# A minibinder against 7,8-dihydroneopterin aldolase

The starting design was an 83-residue minibinder that laid its first helix across 7,8-dihydroneopterin aldolase, a bacterial enzyme of folate synthesis. All structures and binding outcomes here were computed, and none was tested by experiment.

Target sequence: MNTLRLKNMKIFAYHGVNNYEKKFGAEFQIDLEITYDNNKSFISDKLKDVINYEEVYVDVEYCVKENKYNLIEALAEEILNFIMLKYTVVETSVVRVRKPFAPIKGIFDNIEFEIAKKRSDYE

Starting binder: GNAEDRNKILQLRQALTHQARESESAEEFEEAVEKFKEDVEEDEDLPGFKVKAEYDGDVYDVTISYDGDQHLSVTLRFRLRDR

In silico complex, binder last:
């Protein structure tokens, strides 16, 4: 079982409940962790034998930029579903979405939501 | 201000920084700043927020301010390359 992690992808988008959030946007931070088991040796040194992390990044960016959600939970689930449906070799996926500057009382770096699913959740 | 207004001003700073990065010319940037100012000053969820832009012939300063329980402000400084 192998793990690929795309850590702290910074993507500007317009998610949020408040009008100013939807209008002005924010830089969301995304983690994606995917596990998969392939029957091929990585010693082949061939791109076709691995999950292409450049394509994965583009897919995550697409989900984040081409949607407009009120809730980071919905955004996280959209990313997770897209990845699990497109990359059928993936056994498990974890998505974390961090929202900067949430309008709440407190001093913190950001608010984070994490969602995880496995292949059996899609059967 | 309180923590909420501080977080709003920081988000607005991030948004303006993003708009500056997306601008391909001084004209696009100036239009983006003017629209940003209008959008901020008209937004019902941002009472007390103002935007002021100043140009000295070399540097473009944009100040986002909040005047409520406390005065809060941030200033972004831009140097436009295609002048």
């Amino acid at each position: 079982m192998n793990t690929l992690r795309l850590k702290n992808m910074k993507i500007f988008a317009y998610h949020g409940v408040n009008n100013y959030e939807k209008k002005f946007g924010a830089e969301f931070q995304i983690d994606l962790e995917i596990t998969y088991d392939n029957n091929k040796s990585f010693i082949s040194d061939k791109l076709k034998d691995v999950i292409n992390y450049e394509e994965v990044y583009v897919d995550v960016e697409y989900c984040v930029k081409e949607n407009k959600y009120n809730l980071i939970e919905a955004l996280a689930e959209e990313i997770l579903n897209f990845i699990m449906l497109k990359y059928t070799v993936v056994e498990t996926s974890v998505v974390r979405v961090r929202k900067p500057f949430a309008p709440i009382k407190g001093i913190f770096d950001n608010i984070e939501f994490e969602i995880a699913k496995k292949r059996s959740d899609y059967e | 201000g309180n923590a909420e207004d501080r977080n709003k001003i920081l988000q607005l700073r991030q948004a303006l920084t993003h708009q500056a990065r997306e601008s391909e010319s001084a004209e696009e940037f100036e239009e983006a700043v003017e629209k940003f100012k209008e959008d901020v000053e008209e937004d019902e969820d941002l009472p007390g927020f103002k935007v002021k832009a100043e140009y000295d012939g070399d540097v473009y300063d944009v100040t986002i301010s909040y005047d409520g329980d406390q005065h809060l402000s941030v200033t972004l400084r831009f140097r436009l390359r295609d002048r």

Near the beginning of binder helix 1, Glu4, Asn7 and Leu10 met the target loop around Phe101 and Pro103. Farther along, Gln11 and Gln14 hydrogen-bonded to the target backbone at Gly25 and Glu27, and His18 rested on target Phe12.

A target helix presented Tyr20 and Phe24. Binder Lys8, Gln11, Asp43 and Leu46 touched the tyrosine, while Leu12, Ala15, Phe36, Asp39, Val40 and Leu46 surrounded the phenylalanine. Nearby, binder Asp39 paired with target Lys23, and binder Asp45 hydrogen-bonded to the backbone of target Asn19.

## Helix 1 and the surroundings of target Phe24

With E4V+A15I+H18T, the first design was predicted to grip the target less well than the start. All three swaps put β-branched residues, which helices tend to accommodate poorly, at sites facing target Pro103, Phe24 and Phe12. No reliable pose emerged, so helix strain was only a possible cause.

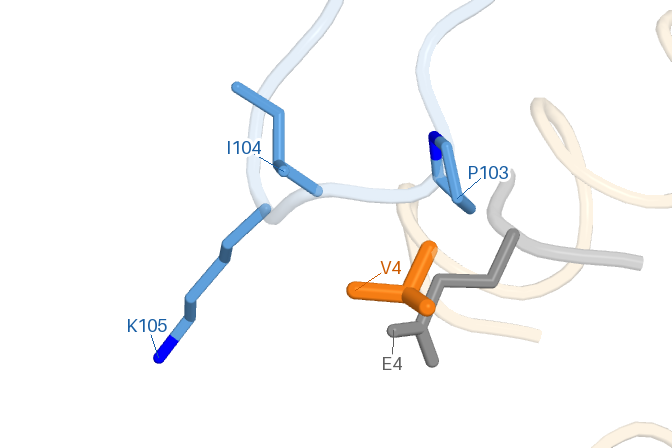
E4V beside target Pro103, Ile104 and Lys105, with the old side chain gray, the new one orange and target residues blue. The close-ups each come from a single predicted structure, whose polar contacts are dashed; the text counts only contacts that most of the models share.

Relative to the running best, still the start, E4A+A15V+D39N+D45Q seemed to disfavor complex formation in the model. Binder Asp39 had formed a salt bridge with target Lys23, which a neutral asparagine could not reproduce. That loss may have mattered, but the new contacts were too uncertain to read.

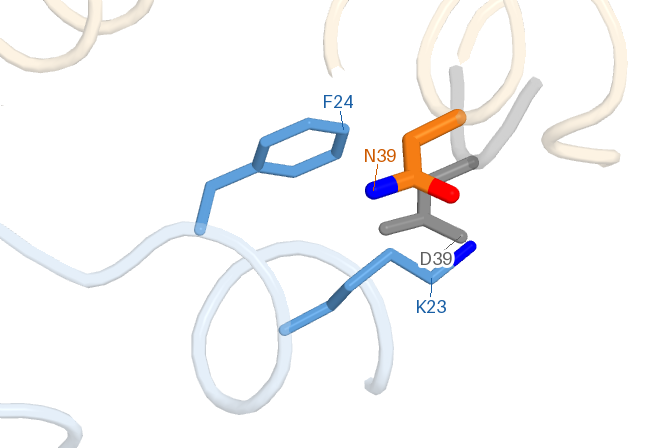
D39N beside target Lys23 and Phe24.

Due to E4D+L10M+Q11S+Q14L, the predicted interaction was undermined. Both binder glutamines had reached the target backbone. Serine is much shorter and leucine has no polar group, so those hydrogen bonds were plausibly lost, although the model could not place the binder with confidence.

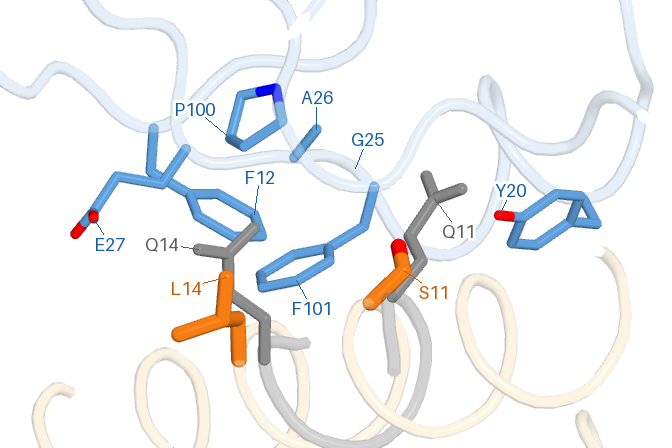
Q11S+Q14L among target Tyr20, Gly25, Ala26, Glu27 and Phe101.

According to the prediction, L10K+A15T made the binder worse at holding the target. Leu10 and Ala15 had offered nonpolar surfaces to target Phe101 and Phe24. A charge and a branched, hydroxyl-bearing side chain may have suited those rings less well, but there was no dependable structure to check.

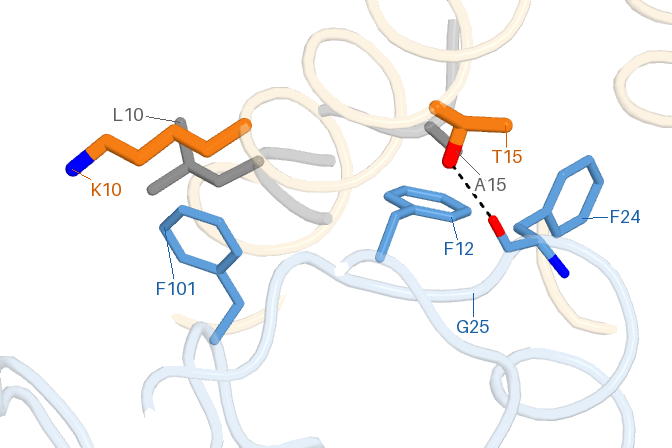
L10K+A15T near target Phe12, Phe24 and Phe101.

With Q14N+R21H+V40E+D45L, the modelled grip weakened. These swaps shortened the residue reaching target Glu27, put an acid where valine had touched target Phe24, and removed a polar partner of target Asn19. Binder Arg21 had made no lasting contact. An uncertain pose left the cause unresolved.

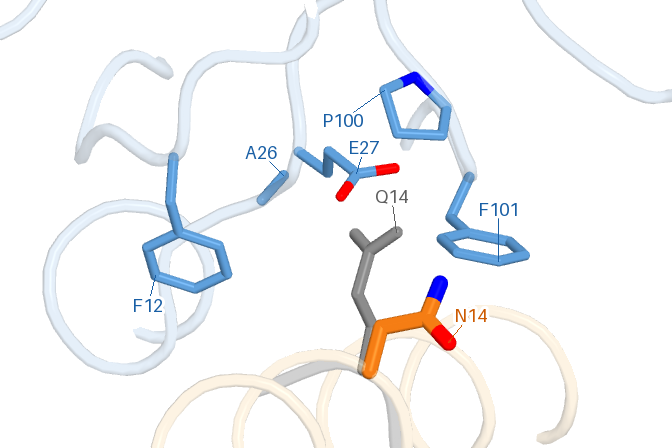
Q14N near target Ala26, Glu27 and Phe101.

Against the running best, N7D+H18R+D39N+V40T was predicted to disfavor complex formation strongly, and it yielded no trustworthy pose. Binder Asn7 had hydrogen-bonded to the backbone of target Ala102, and aspartate lacks its amide donor. The design also gave up the charge facing target Lys23 and changed the residues touching target Phe12 and Phe24, so the damage could have been shared.

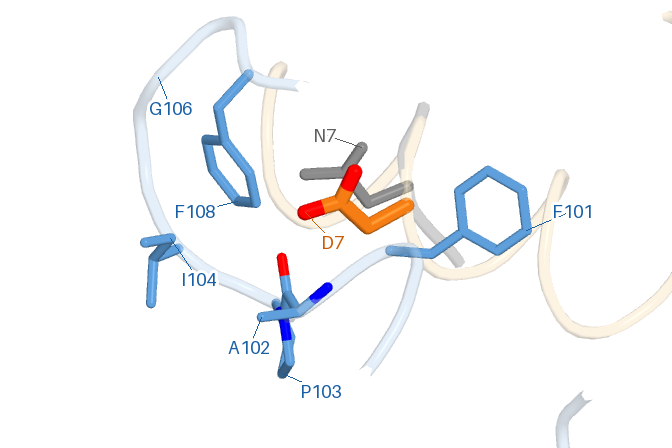
N7D laid onto the earlier design's pose, near target Phe101, Ala102, Ile104 and Gly106.

Due to E4S+Q14V+H18F+L46F, the computed interaction was severely undermined. Valine could not supply the polar reach of binder Gln14 toward target Glu27. A phenylalanine opposite target Phe12 might have offered ring packing, but the binder's placement was too doubtful to show any.

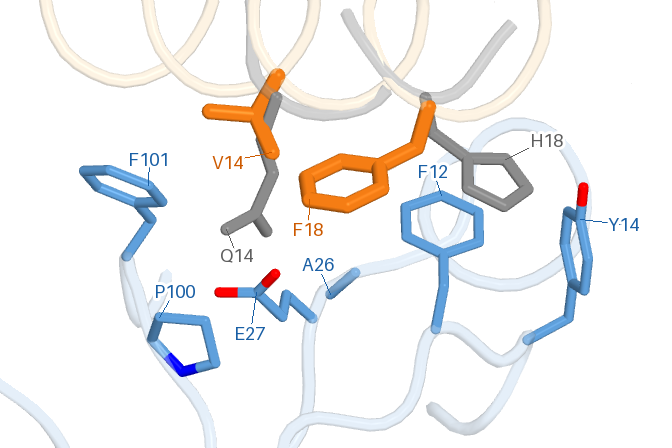
Q14V+H18F near target Phe12, Tyr14, Glu27 and Phe101.

In the prediction, A15K+H18I made the binder far worse at holding the target. A long, charged side chain replaced the small alanine against target Phe24, and a branched one replaced the ring against target Phe12. Crowding or charge burial was conceivable, though no convincing complex was available to show either.

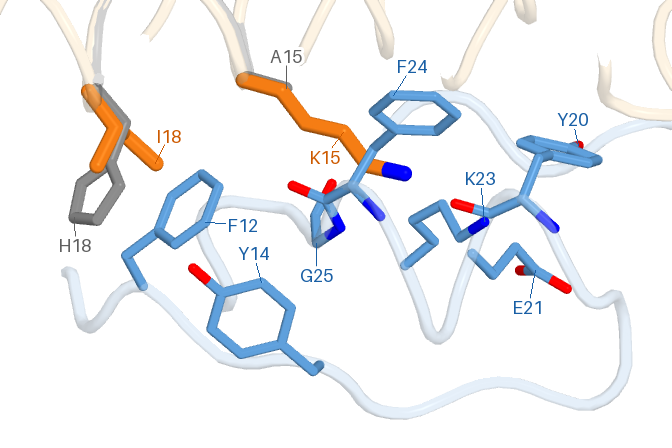
A15K+H18I laid onto the earlier design's pose, near target Phe12, Tyr14 and Phe24.

With A15V+L46F, the binder was expected to grip the target about as well as before. Val15 still touched target Phe24, and Phe46 still met target Tyr20 and Phe24. Binder Asp43 gained a salt bridge to target Lys23, while binder Glu4, Gln11 and Phe36 lost packing against target Pro103, Ala26 and Phe24, respectively. The extra nonpolar bulk appeared tolerable but unhelpful, and the start remained the running best.

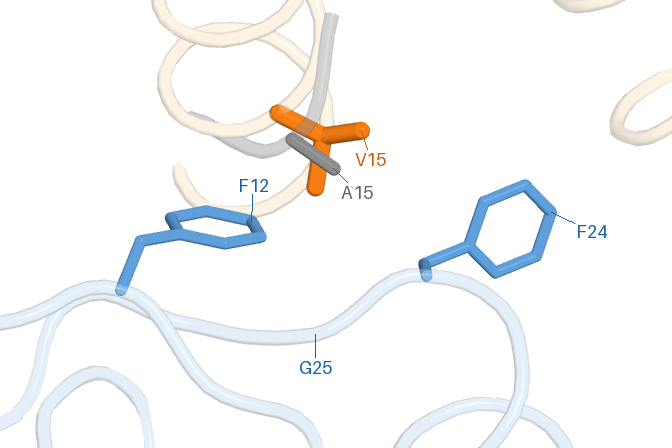
A15V beside target Phe12, Phe24 and Gly25.

## The flanks at target Pro103 and Asn19

Relative to the running best, E4L+D45E seemed to favor complex formation greatly in the model. Where binder Glu4 had touched only target Pro103, Leu4 also lay against Ile104 and Lys105. Binder Glu45 packed along target Asn18, Asn19 and Tyr20 and hydrogen-bonded to the backbone of the latter two. Elsewhere, binder Asp43 traded packing on target Tyr20 for a salt bridge with Lys23, and binder Gln14 left target Phe101.

Leucine probably matched the loop's nonpolar surface, while glutamate's extra methylene probably brought the same charge within reach of more backbone. Neither swap was tested alone, and both were carried forward.

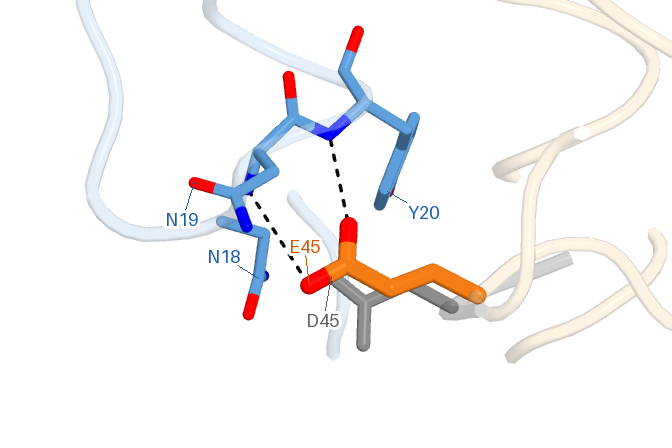
D45E beside target Asn18, Asn19 and Tyr20.

Due to A3P+L10M+A15N, the predicted interaction was badly undermined, and the design was set aside. Binder Ala3 had touched target Lys105 and Gly106, but Pro3 reached only Gly106. Binder Leu4 lost target Ile104, Asn7 lost its bond to target Gly106, and Gln11 left target Ala26. Met10 kept its place on target Phe101, while Asn15 gained a bond to the target Phe24 backbone and Arg21 a salt bridge to target Glu27. Loosening along the target loop may have outweighed those gains.

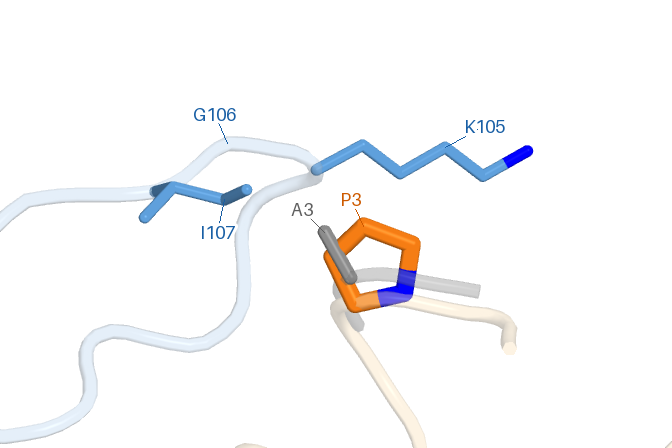
A3P beside target Lys105, Gly106 and Ile107.

According to the prediction, L12F+Q14Y+D43I+E45P left the binder much worse at holding the target. It removed the acids that had engaged target Lys23 and the Asn19 and Tyr20 backbone, and introduced bulky rings opposite target Phe24 and Glu27. Lost polar contacts and crowding were both plausible, but the pose was unreliable.

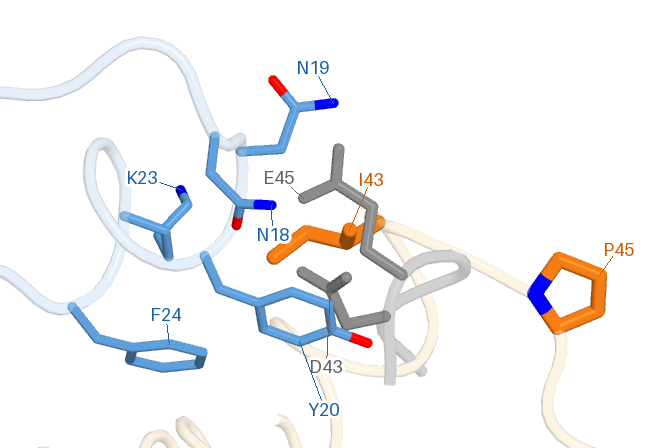
D43I+E45P near target Asn19, Tyr20 and Lys23.

With A3P+K8I+Y66V, the modelled grip improved, and this design became the running best. This time Pro3 kept both target Lys105 and Gly106. Ile8 replaced lysine against target Tyr20, perhaps giving the ring a better nonpolar partner. Binder position 66, in strand 2, had no persistent target contact before or after, and binder Leu46 lost target Phe24. The contacts alone did not explain the gain.

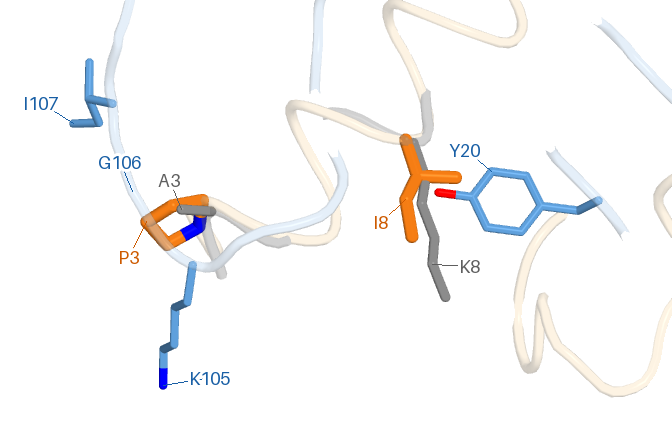
A3P+K8I with target Tyr20, Lys105, Gly106 and Ile107.

## The target's exposed backbone

Compared with the running best, L4M+N7A+V40I+L46I was predicted to disfavor complex formation sharply. Binder Asn7 had hydrogen-bonded to the backbone of target Ala102, Ile104 and Gly106 and packed against Phe101 and Phe108, whereas alanine only grazed the loop. Met4 lost target Lys105, and Pro3 lost target Gly106. Ile40 and Ile46 kept their predecessors' partners, and new packing by binder Gln11 did not compensate. Losing the Asn7 amide was the likeliest cause, though it was not isolated.

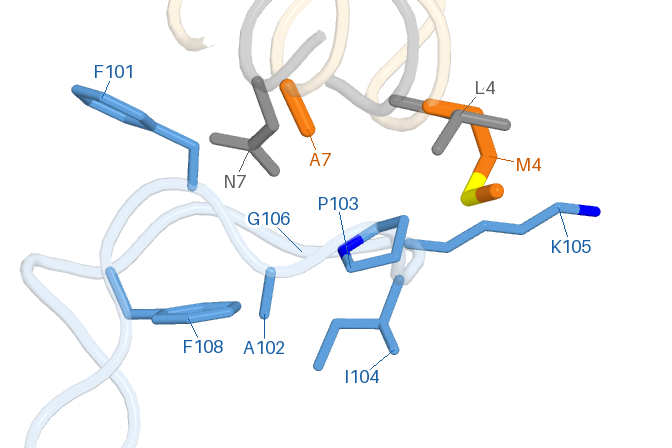
L4M+N7A along the target loop from Phe101 to Phe108.

Due to G1S+L10M+A15N+D43S, the computed interaction was reinforced, and all four swaps were kept. Asn15 preserved alanine's packing on target Phe24 and added a hydrogen bond to its backbone, while Met10 stayed on target Phe101. Neither serine made steady contact, but binder Asp39 took over from Asp43 in pairing with target Lys23. Binder Asn7 lost its bond to target Ala102, and Gln11 its packing on target Phe101.

The running best now contained A3P+L10M+A15N, the very combination that had fared so poorly earlier. Its effect evidently depended on the rest of the binder.

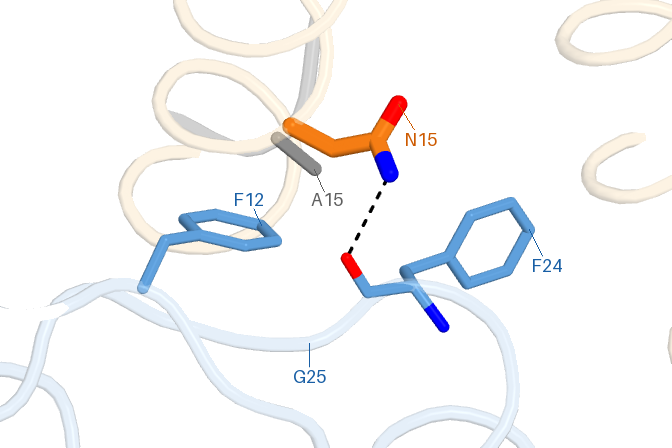
A15N beside target Phe12, Phe24 and Gly25.

In the prediction, P3V+E45W+L46A made the binder far worse at holding the target. Val3 lacked proline's contact with target Ile107, and Ala46 no longer reached target Tyr20. Trp45 lay against target Tyr20 and Phe24 but made none of glutamate's backbone hydrogen bonds. Binder Leu4 and Asn7 also lost target Lys105 and Phe108, respectively. Added aromatic surface apparently could not repay losses on both flanks.

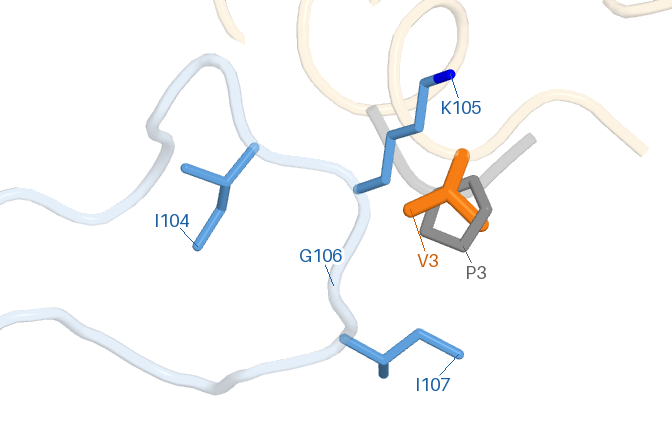
P3V near target Ile104, Lys105, Gly106 and Ile107.

With N2L+L4V+M10R+E45F, the predicted grip was much poorer. Leu2 lost asparagine's faint contact with target Lys105, and the shorter Val4 merely brushed target Pro103 and Lys105. Binder Asn7 regained its bond to target Ala102 but lost those to Ile104 and Gly106. Arg10 still rested on target Phe101, while Phe45 touched target Asn19 without glutamate's hydrogen bonds. Again, both flanks seemed to have loosened.

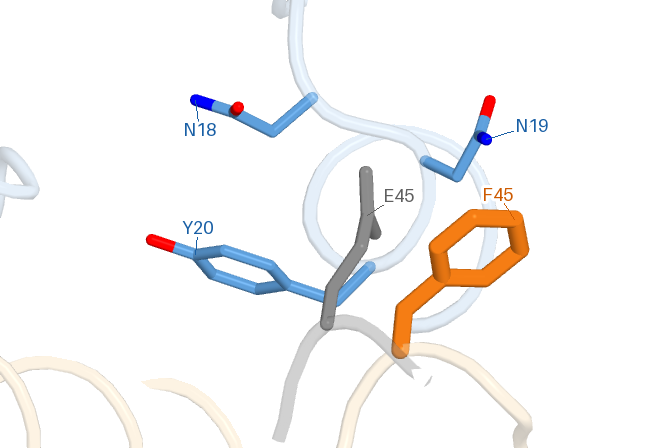
E45F beside target Asn18, Asn19 and Tyr20.

## The interface as a whole

The best design overall carried G1S+A3P+E4L+K8I+L10M+A15N+D43S+D45E+Y66V. It was predicted to bind far better than the start, with a confidently modelled interface.

Final binder: SNPLDRNIIMQLRQNLTHQARESESAEEFEEAVEKFKEDVEESEELPGFKVKAEYDGDVYDVTISVDGDQHLSVTLRFRLRDR

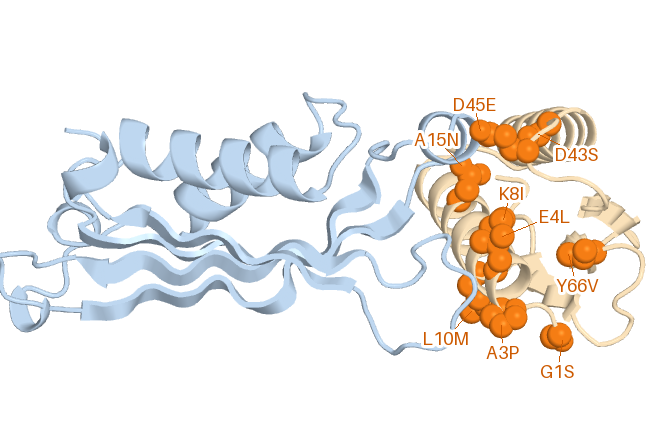
The final complex, with the target pale blue, the binder pale orange and side chains that differ from the start as orange spheres.

The predictions favored a binder that combined nonpolar packing with hydrogen bonds to the target's exposed backbone. Along the target loop from Phe101 to Phe108, that meant leucine at binder position 4 and an asparagine amide at 7, with proline at 3 and methionine at 10 acceptable in the right context. On the other flank, it meant glutamate at binder position 45, reaching the backbone of target Asn19 and Tyr20.

Between the flanks, the favored design covered target Tyr20 with binder Ile8 and Leu46, target Phe24 with binder Leu12, Phe36 and Val40, and target Phe12 with binder His18. Amides at binder positions 11, 14 and 15 engaged the target backbone from Phe24 to Glu27, and an acid at 39 answered target Lys23. Binder Lys35 also lay near that lysine, a possible repulsion that went untested.

The predictions disfavored designs that removed the amide at binder position 7, replaced the glutamines at 11 or 14, shrank Leu4, exchanged Glu45 for a nonpolar residue, or put charge at 10, 15 or 40 against the target's rings. Because every swap came with others, these preferences applied most securely to the combinations in which they were seen.